Side-chain swaps in a minibinder against a molybdopterin synthase sulfur carrier subunit

The starting design is a helical minibinder of 82 residues that lays its third and fourth helices against the molybdopterin synthase sulfur carrier subunit from unclassified Acidobacteriota. All structures and binding effects here are computed, and none is an experimental measurement.

Target sequence: MTVSVLLFARYREAAGTPSVEVEVPANATLADVWDRVRARIPSLRREERPMFSCDRAYARGDRALTGHEEIAVFPPVSGG

Starting design: MSEEERRRLEEEAEAAEELKRRLVERGVSEEKAEELVRGLKRRLEREGKAGPAAAYETFDEIISDNEDSKVAIRFLESLVSR

Predicted starting complex, target first:
Amino acid sequence: MTVSVLLFARYREAAGTPSVEVEVPANATLADVWDRVRARIPSLRREERPMFSCDRAYARGDRALTGHEEIAVFPPVSGG
Amino acid sequence: MSEEERRRLEEEAEAAEELKRRLVERGVSEEKAEELVRGLKRRLEREGKAGPAAAYETFDEIISDNEDSKVAIRFLESLVSR
Repeated sequence: MTVSVLLFARYREAAGTPSVEVEVPANATLADVWDRVRARIPSLRREERPMFSCDRAYARGDRALTGHEEIAVFPPVSGG
Repeated sequence: MSEEERRRLEEEAEAAEELKRRLVERGVSEEKAEELVRGLKRRLEREGKAGPAAAYETFDEIISDNEDSKVAIRFLESLVSR
């Protein structure tokens, strides 16, 4: 299934576009989507897990998708 | 208090004010903006994160994108209400 991913801050700069589309298997998770985003955008390959938004709400990376969700990724807050 | 600690607290306060100002610019009431910034700080402290200034700056940058700011603001609301 094809999902659209909104990118913010340095992720948007790296992609050169506000969003990207990626192909994921049925029942893919948000973490699987992030792996596909990093595969498309090489400068993000060193990035660790982002904060995920699913339908404008905080979501964990293990959340399974139906393919109709609005997905956004934000850089994680740095921990000290 | 060390000079480094004072500088960090000043940076934190400045970043918090900037994030609040950004939220208000995007249509969030002043009362709600203060609530969101306070909630974000509380969540970061609960998670043991150091340097809340970095979080405020990250969200300020995220929200500054006018085309998608509503997505980011709703996310922040959800994040702090958990």

On helix 3, the binder's Phe59 and Ile62 cover nonpolar target residues, including Met51, Phe74 and Val77. In the next loop, Asp65 and Asp68 form salt bridges with target Arg12. Helix 4 sets Val71 and Phe75 against the target's strands and runs past its Arg56 and Tyr58. Residues belong to the binder unless assigned to the target.

The first design, Lys20Arg + Lys49His + Arg74Gln, is predicted to bind better than the start. Gln74 stays against target Arg56 and adds a hydrogen bond to it, plausibly also relieving repulsion between two arginines. Loop residue His49 rests on target Ser78, which lysine only grazed, while position 20 in helix 1 has no lasting contact. The contributions cannot be separated, and all three swaps pass into the current lead.

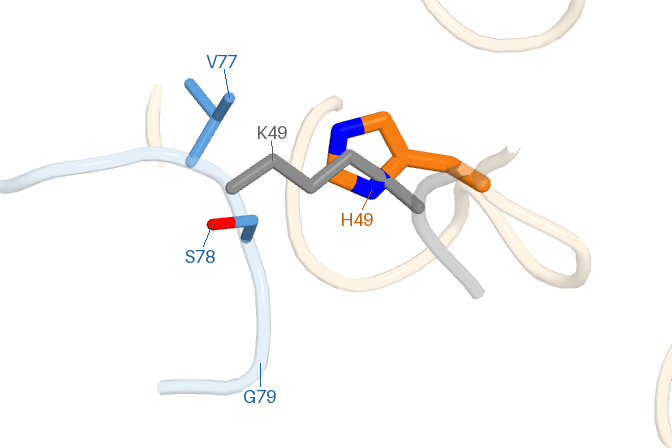
Lys49His is shown near target Val77, Ser78 and Gly79, with the old side chain gray, the new one orange and the target's residues blue. In every panel, a dashed line is a polar contact in that particular model; only those that persist from model to model count as bonds in the text.

Val71Asp + Gln74Arg + Ser78Glu comes out far behind the current lead in the prediction, with no reliable placement on the target. Val71 had nestled against target Leu6, Phe8 and Arg56, and shielding a carboxylate from water there is probably costly. Arg74 also restores a positive charge beside target Arg56.

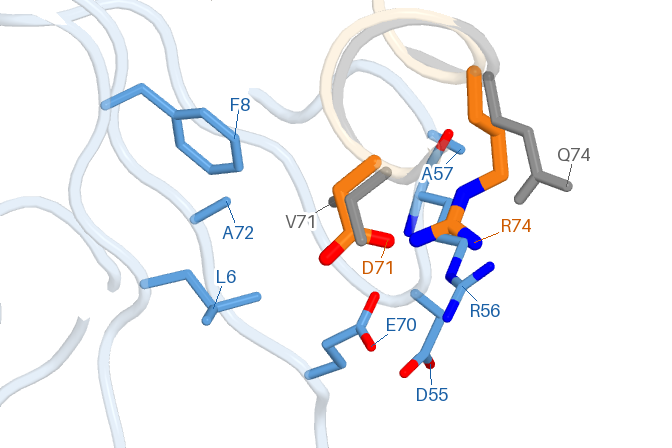
Val71Asp and Gln74Arg are overlaid on the earlier pose, near target Leu6, Phe8 and Arg56.

Val71Arg + Ala72Gly is expected to hurt greatly, and the model cannot settle on a bound arrangement. Both original residues touch target Phe8. Arginine may be too long and polar for that patch, while glycine removes a methyl group and tends to loosen helices.

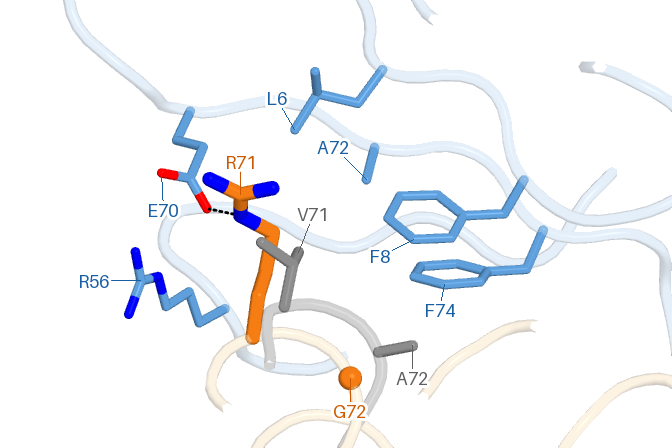
Val71Arg and Ala72Gly appear with target Leu6, Phe8 and Arg56.

With Ile62Pro + Asp68Phe + Lys70Arg, the design is much less likely to bind, by the model, and its position is uncertain. Proline could distort helix 3 where Ile62 met target Phe8, Phe74 and Pro75. Phenylalanine cannot keep the salt bridge to target Arg12, and position 70, beside target Arg56 in the lead, remains positive.

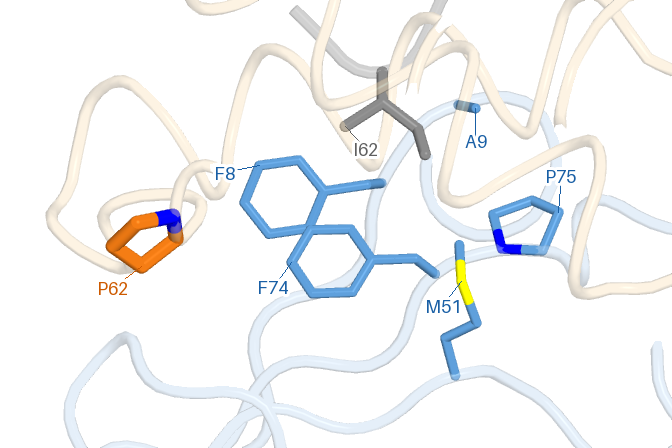
Ile62Pro is overlaid on the earlier pose, beside target Phe8, Phe74 and Pro75.

Ile62Gly + Ser78Val is predicted to bind far worse and yields no dependable complex. Glycine gives up the nonpolar bulk of Ile62, and valine lacks the hydroxyl of Ser78, a residue that hydrogen-bonds to the backbone of target Tyr58. Either loss could matter.

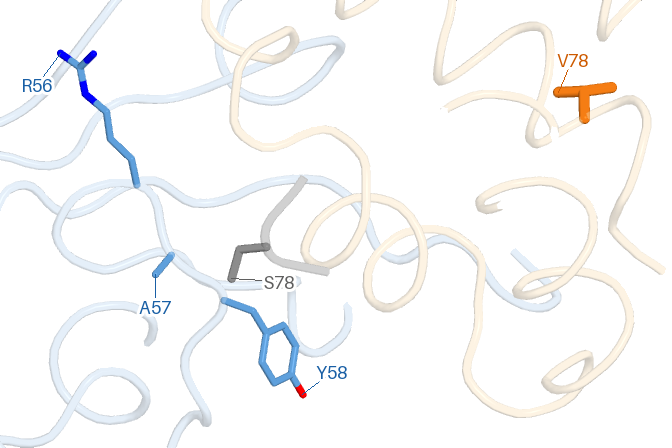
Ser78Val is placed on the earlier pose, with target Arg56, Ala57 and Tyr58.

The prediction puts Asn66Asp + Phe75Tyr far behind, without a clear docking position. Asn66 has no steady partner, but Phe75 fits among target Met51, Ser53, Tyr58 and Phe74. That pocket may have no room for an added hydroxyl, although the new loop charge could also contribute.

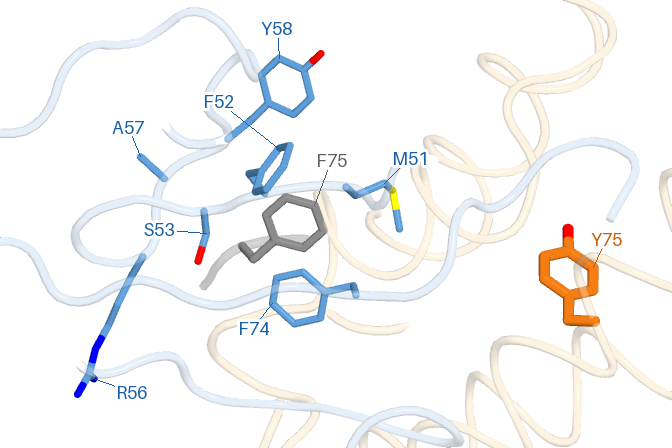
Phe75Tyr is overlaid on the earlier pose, among target Met51, Ser53, Tyr58 and Phe74.

Arg43Glu + Arg82Glu is expected to hurt substantially. The terminal residue loses its contact with target Tyr58, which Glu43 in helix 2 only brushes. Glu47 gains a hydrogen bond to that tyrosine, but Phe59 shifts from target Met51 to target Phe74, and Ile62 leaves target Pro75. The charge reversals may alter how the binder sits.

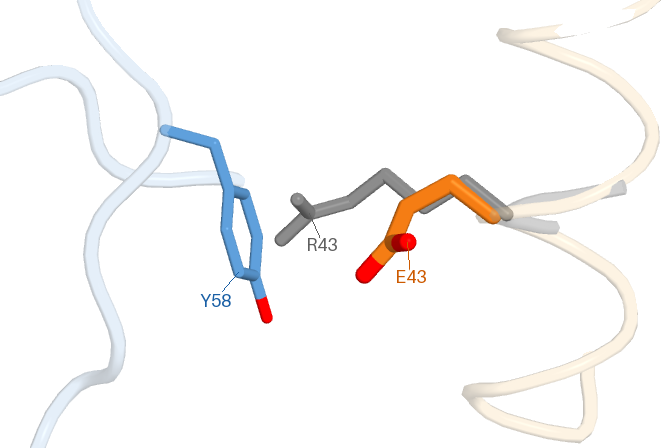
Arg43Glu is shown near target Tyr58, with the old binder overlaid on the new pose.

Glu61Asp + Asp68Pro + Arg82Asn is predicted to bind worse. Pro68 still touches target Phe8 but cannot pair with target Arg12, and Asn82 lets go of target Tyr58. Position 61 grazes target Ala9 as before. The losses seem to outweigh a new hydrogen bond from His49 to the backbone of target Ser78.

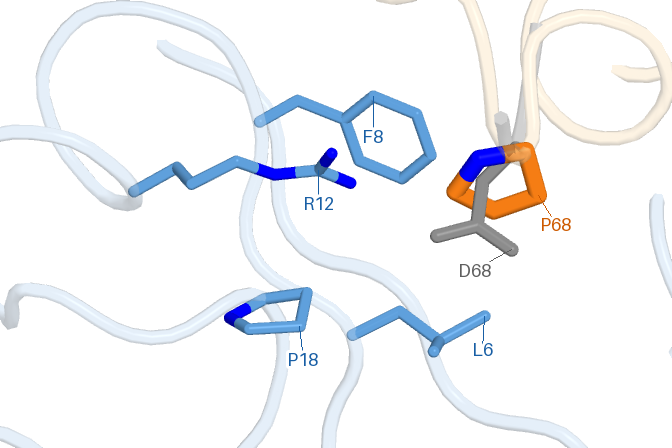
Asp68Pro appears with target Leu6, Phe8, Arg12 and Pro18.

By the model, Ala55Arg + Gln74Leu makes binding much less likely and leaves the pose unresolved. Arginine may crowd the spot where the small Ala55 meets target Val77, and a leucine side chain cannot hydrogen-bond to target Arg56.

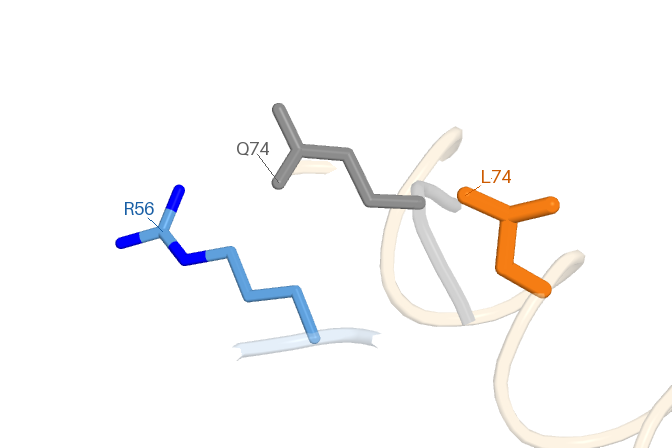
Gln74Leu is placed on the earlier pose, beside target Arg56.

Ala55Tyr + Thr58Tyr falls far behind in the prediction. The binder's new Tyr58 leans on target Val77, which threonine only skimmed, but position 55 loses that contact. Despite gains elsewhere, including a salt bridge from Glu57 to target Arg10, Phe59 leaves target Met51 and Ile62 leaves target Phe8 and Phe74. The large rings may displace helix 3.

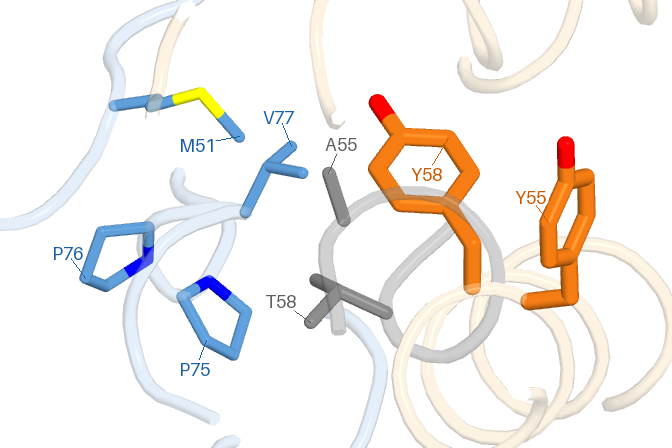
Ala55Tyr and Thr58Tyr are shown with target Met51, Pro75, Pro76 and Val77.

Thr58Ile + Asp68Trp is predicted to bind much worse. Ile58 settles against target Pro75 and Trp68 against target Leu6 and Phe8, but the salt bridge from position 68 to target Arg12 disappears. Val71 also loses target Leu6 and Ala72 loses target Phe8, suggesting that tryptophan competes with its own neighbors.

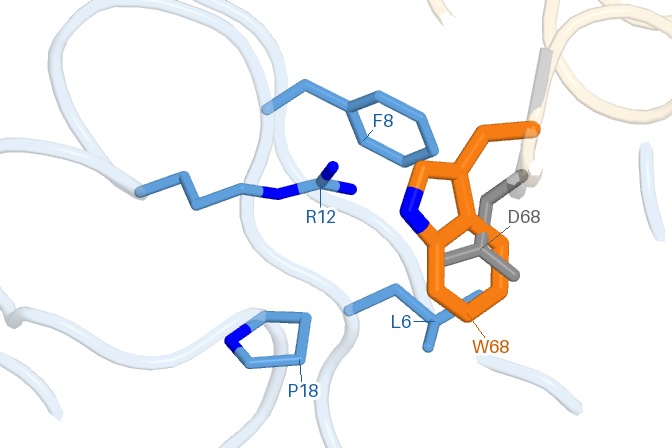
Asp68Trp is drawn beside target Leu6, Phe8, Arg12 and Pro18.

Gln74Tyr + Ser78Glu is expected to hurt badly, and no trustworthy pose emerges. Both swaps replace hydrogen-bonding residues of helix 4 with larger ones, which may fit poorly against the target loop from Arg56 to Tyr58.

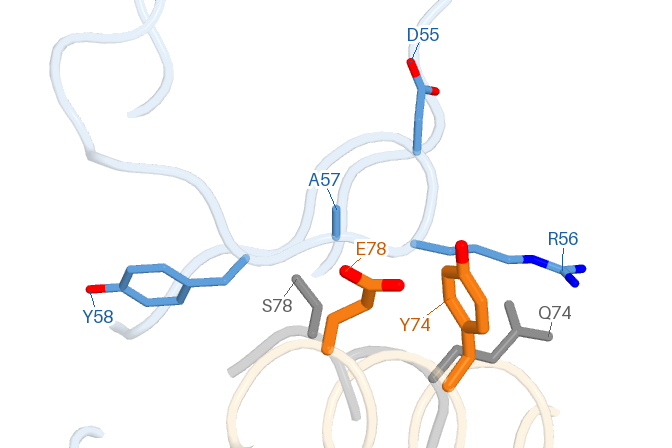
Gln74Tyr and Ser78Glu appear with target Asp55, Arg56, Ala57 and Tyr58.

Thr58Met + Phe75Asp comes out far behind in the prediction, its placement in doubt. Thr58 had only light contact with target Pro75, Pro76 and Val77, so the likelier cause is a short, charged side chain replacing the ring in the largely nonpolar Phe75 pocket.

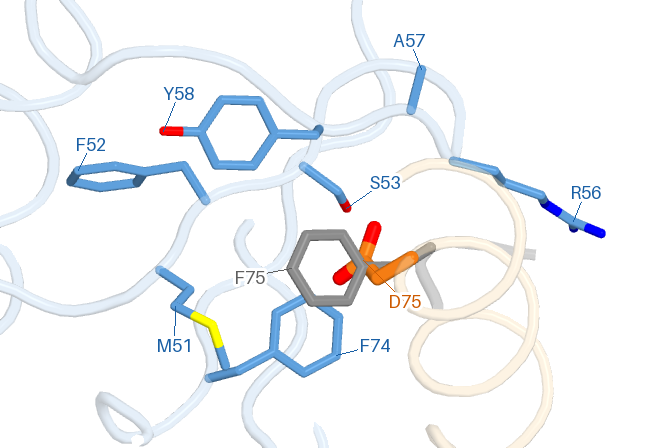
Phe75Asp is overlaid on the earlier pose, among target Met51, Ser53, Tyr58 and Phe74.

Gly51Asn + Glu57Arg is predicted to bind better. Neither loop position 51 nor position 57 in helix 3 touches the target steadily, before or after. Lys70 no longer lies close to the like charge of target Arg56, while Phe59 loses target Met51 and Ile62 loses target Pro75. The contacts do not clearly explain the gain. Both swaps join the current lead.

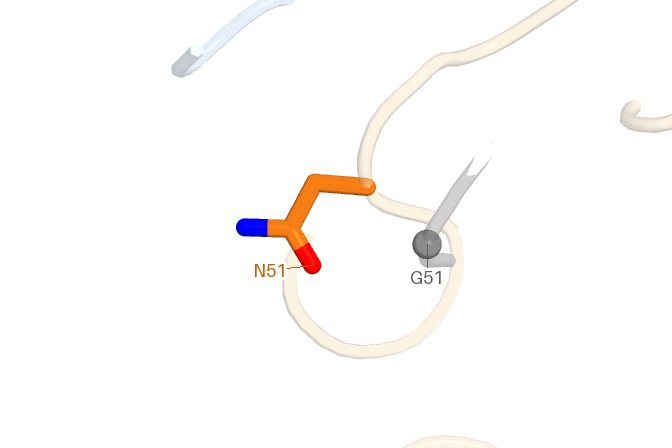
Gly51Asn is shown with no target residue near enough to draw.

Against this new lead, Asp65Glu + Phe75Glu is much less likely to bind, by the model, which finds no convincing pose. Glu65 keeps the charge that paired with target Arg12, though with a longer reach. Glu75 probably costs more, bringing a carboxylate to a pocket that held an aromatic ring.

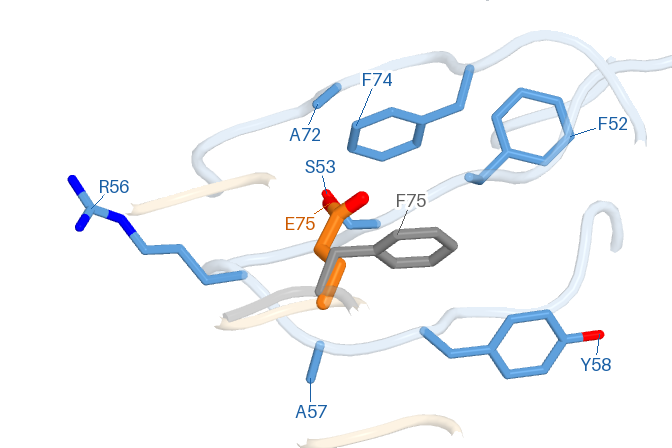
Phe75Glu is placed on the earlier pose, near target Ser53, Tyr58 and Phe74.

Phe59Arg + Glu61Arg is expected to hurt severely, and the binding geometry becomes uncertain. Phe59 had covered target Val77, while Glu61 only brushed target Ala9. Losing that nonpolar cover and concentrating positive charge on helix 3 are both plausible causes.

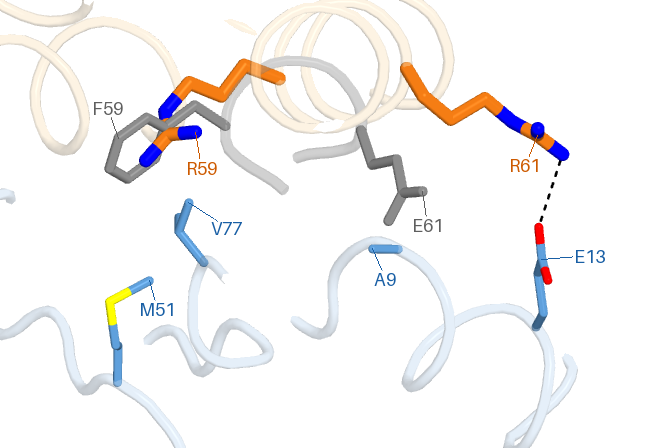
Phe59Arg and Glu61Arg appear with target Ala9, Glu13, Met51 and Val77.

The prediction places Val71Thr + Ser78Glu far behind, with no well-defined complex. Threonine keeps the shape of valine but brings a hydroxyl to target Leu6 and Phe8. Its own effect is unclear, since Ser78Glu also appears in two earlier designs that fare very poorly.

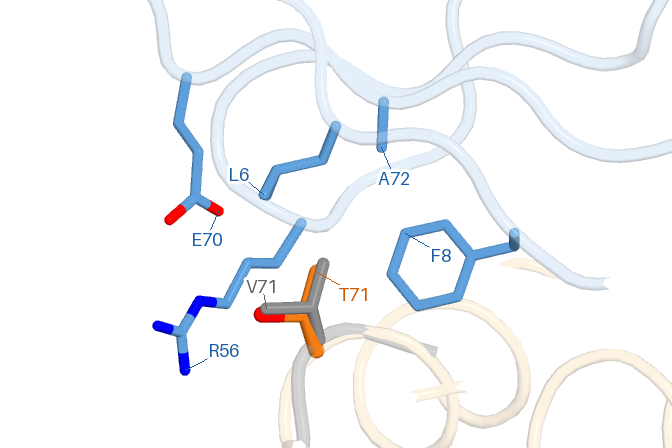
Val71Thr is overlaid on the earlier pose, beside target Leu6, Phe8 and Arg56.

Gln74Tyr + Phe75Lys is predicted to bind far worse and cannot be placed with confidence. It replaces the glutamine that bonded to target Arg56 and the ring that filled the adjacent pocket. Designs with either charge at position 75 fare badly, consistent with a need for a nonpolar side chain.

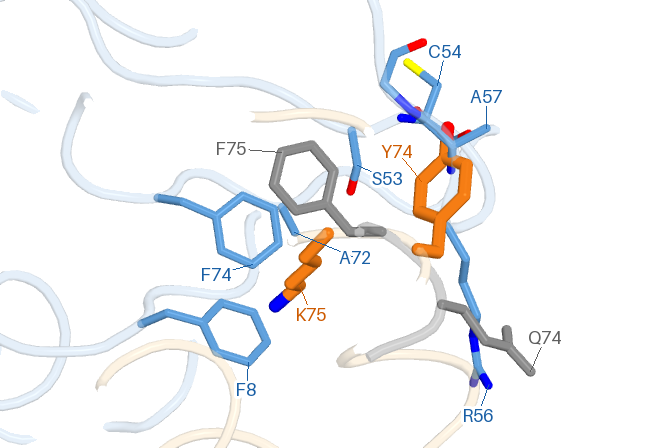
Gln74Tyr and Phe75Lys are placed on the earlier pose, near target Ser53, Arg56, Tyr58 and Phe74.

Val71Gln + Ala72Glu is much less likely to bind, by the model, and lacks a credible pose. Two small nonpolar residues that met target Phe8 become larger and polar, probably a poor match for its ring and for neighboring target Leu6.

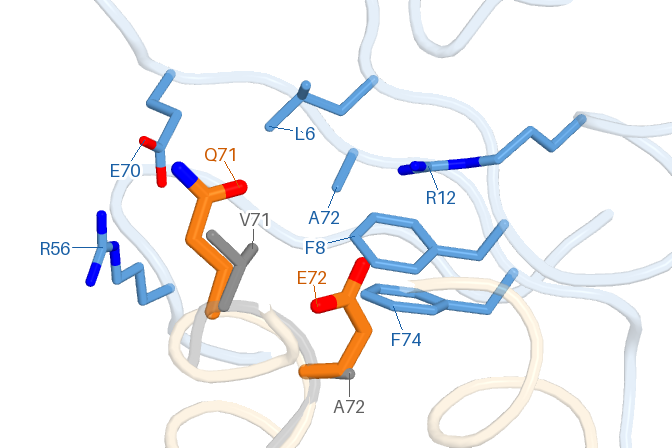
Val71Gln and Ala72Glu are overlaid on the earlier pose, with target Leu6, Phe8, Arg12 and Arg56.

The best design overall carries Lys20Arg + Lys49His + Gly51Asn + Glu57Arg + Arg74Gln. It is predicted to bind far better than the start, and its interface is modeled with confidence.

Final design: MSEEERRRLEEEAEAAEELRRRLVERGVSEEKAEELVRGLKRRLEREGHANPAAAYRTFDEIISDNEDSKVAIQFLESLVSR

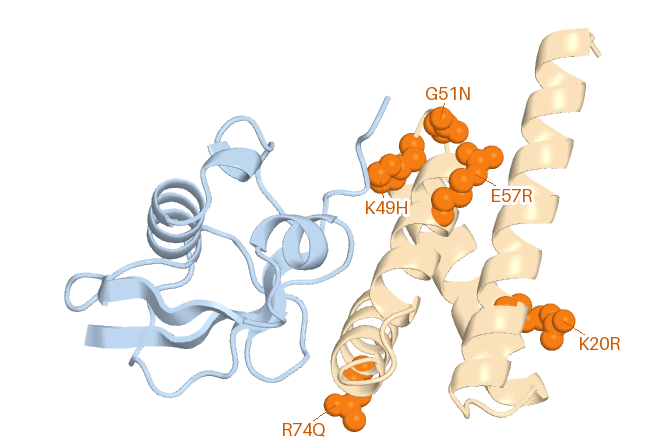
The final complex shows the target in pale blue and the binder in pale orange, with side chains that differ from the start as orange spheres.

The predictions favor a closely fitted nonpolar center: Phe75 among target Met51, Ser53, Tyr58 and Phe74, small Val71 and Ala72 against target Phe8, Ile62 on target Phe74, and Ala55 and Phe59 on target Val77. Around it they favor acidic residues at 65 and 68 for target Arg12, a neutral hydrogen-bonding glutamine at 74 for target Arg56, and a small serine at 78 for the backbone of target Tyr58.

They disfavor polar or charged residues at 71 and 75, glycine or proline at 62, bulkier side chains at 55, 58 and 78, and trading the Asp68 salt bridge for nonpolar contact. Because every design combines swaps, each of these preferences is an inference from grouped changes.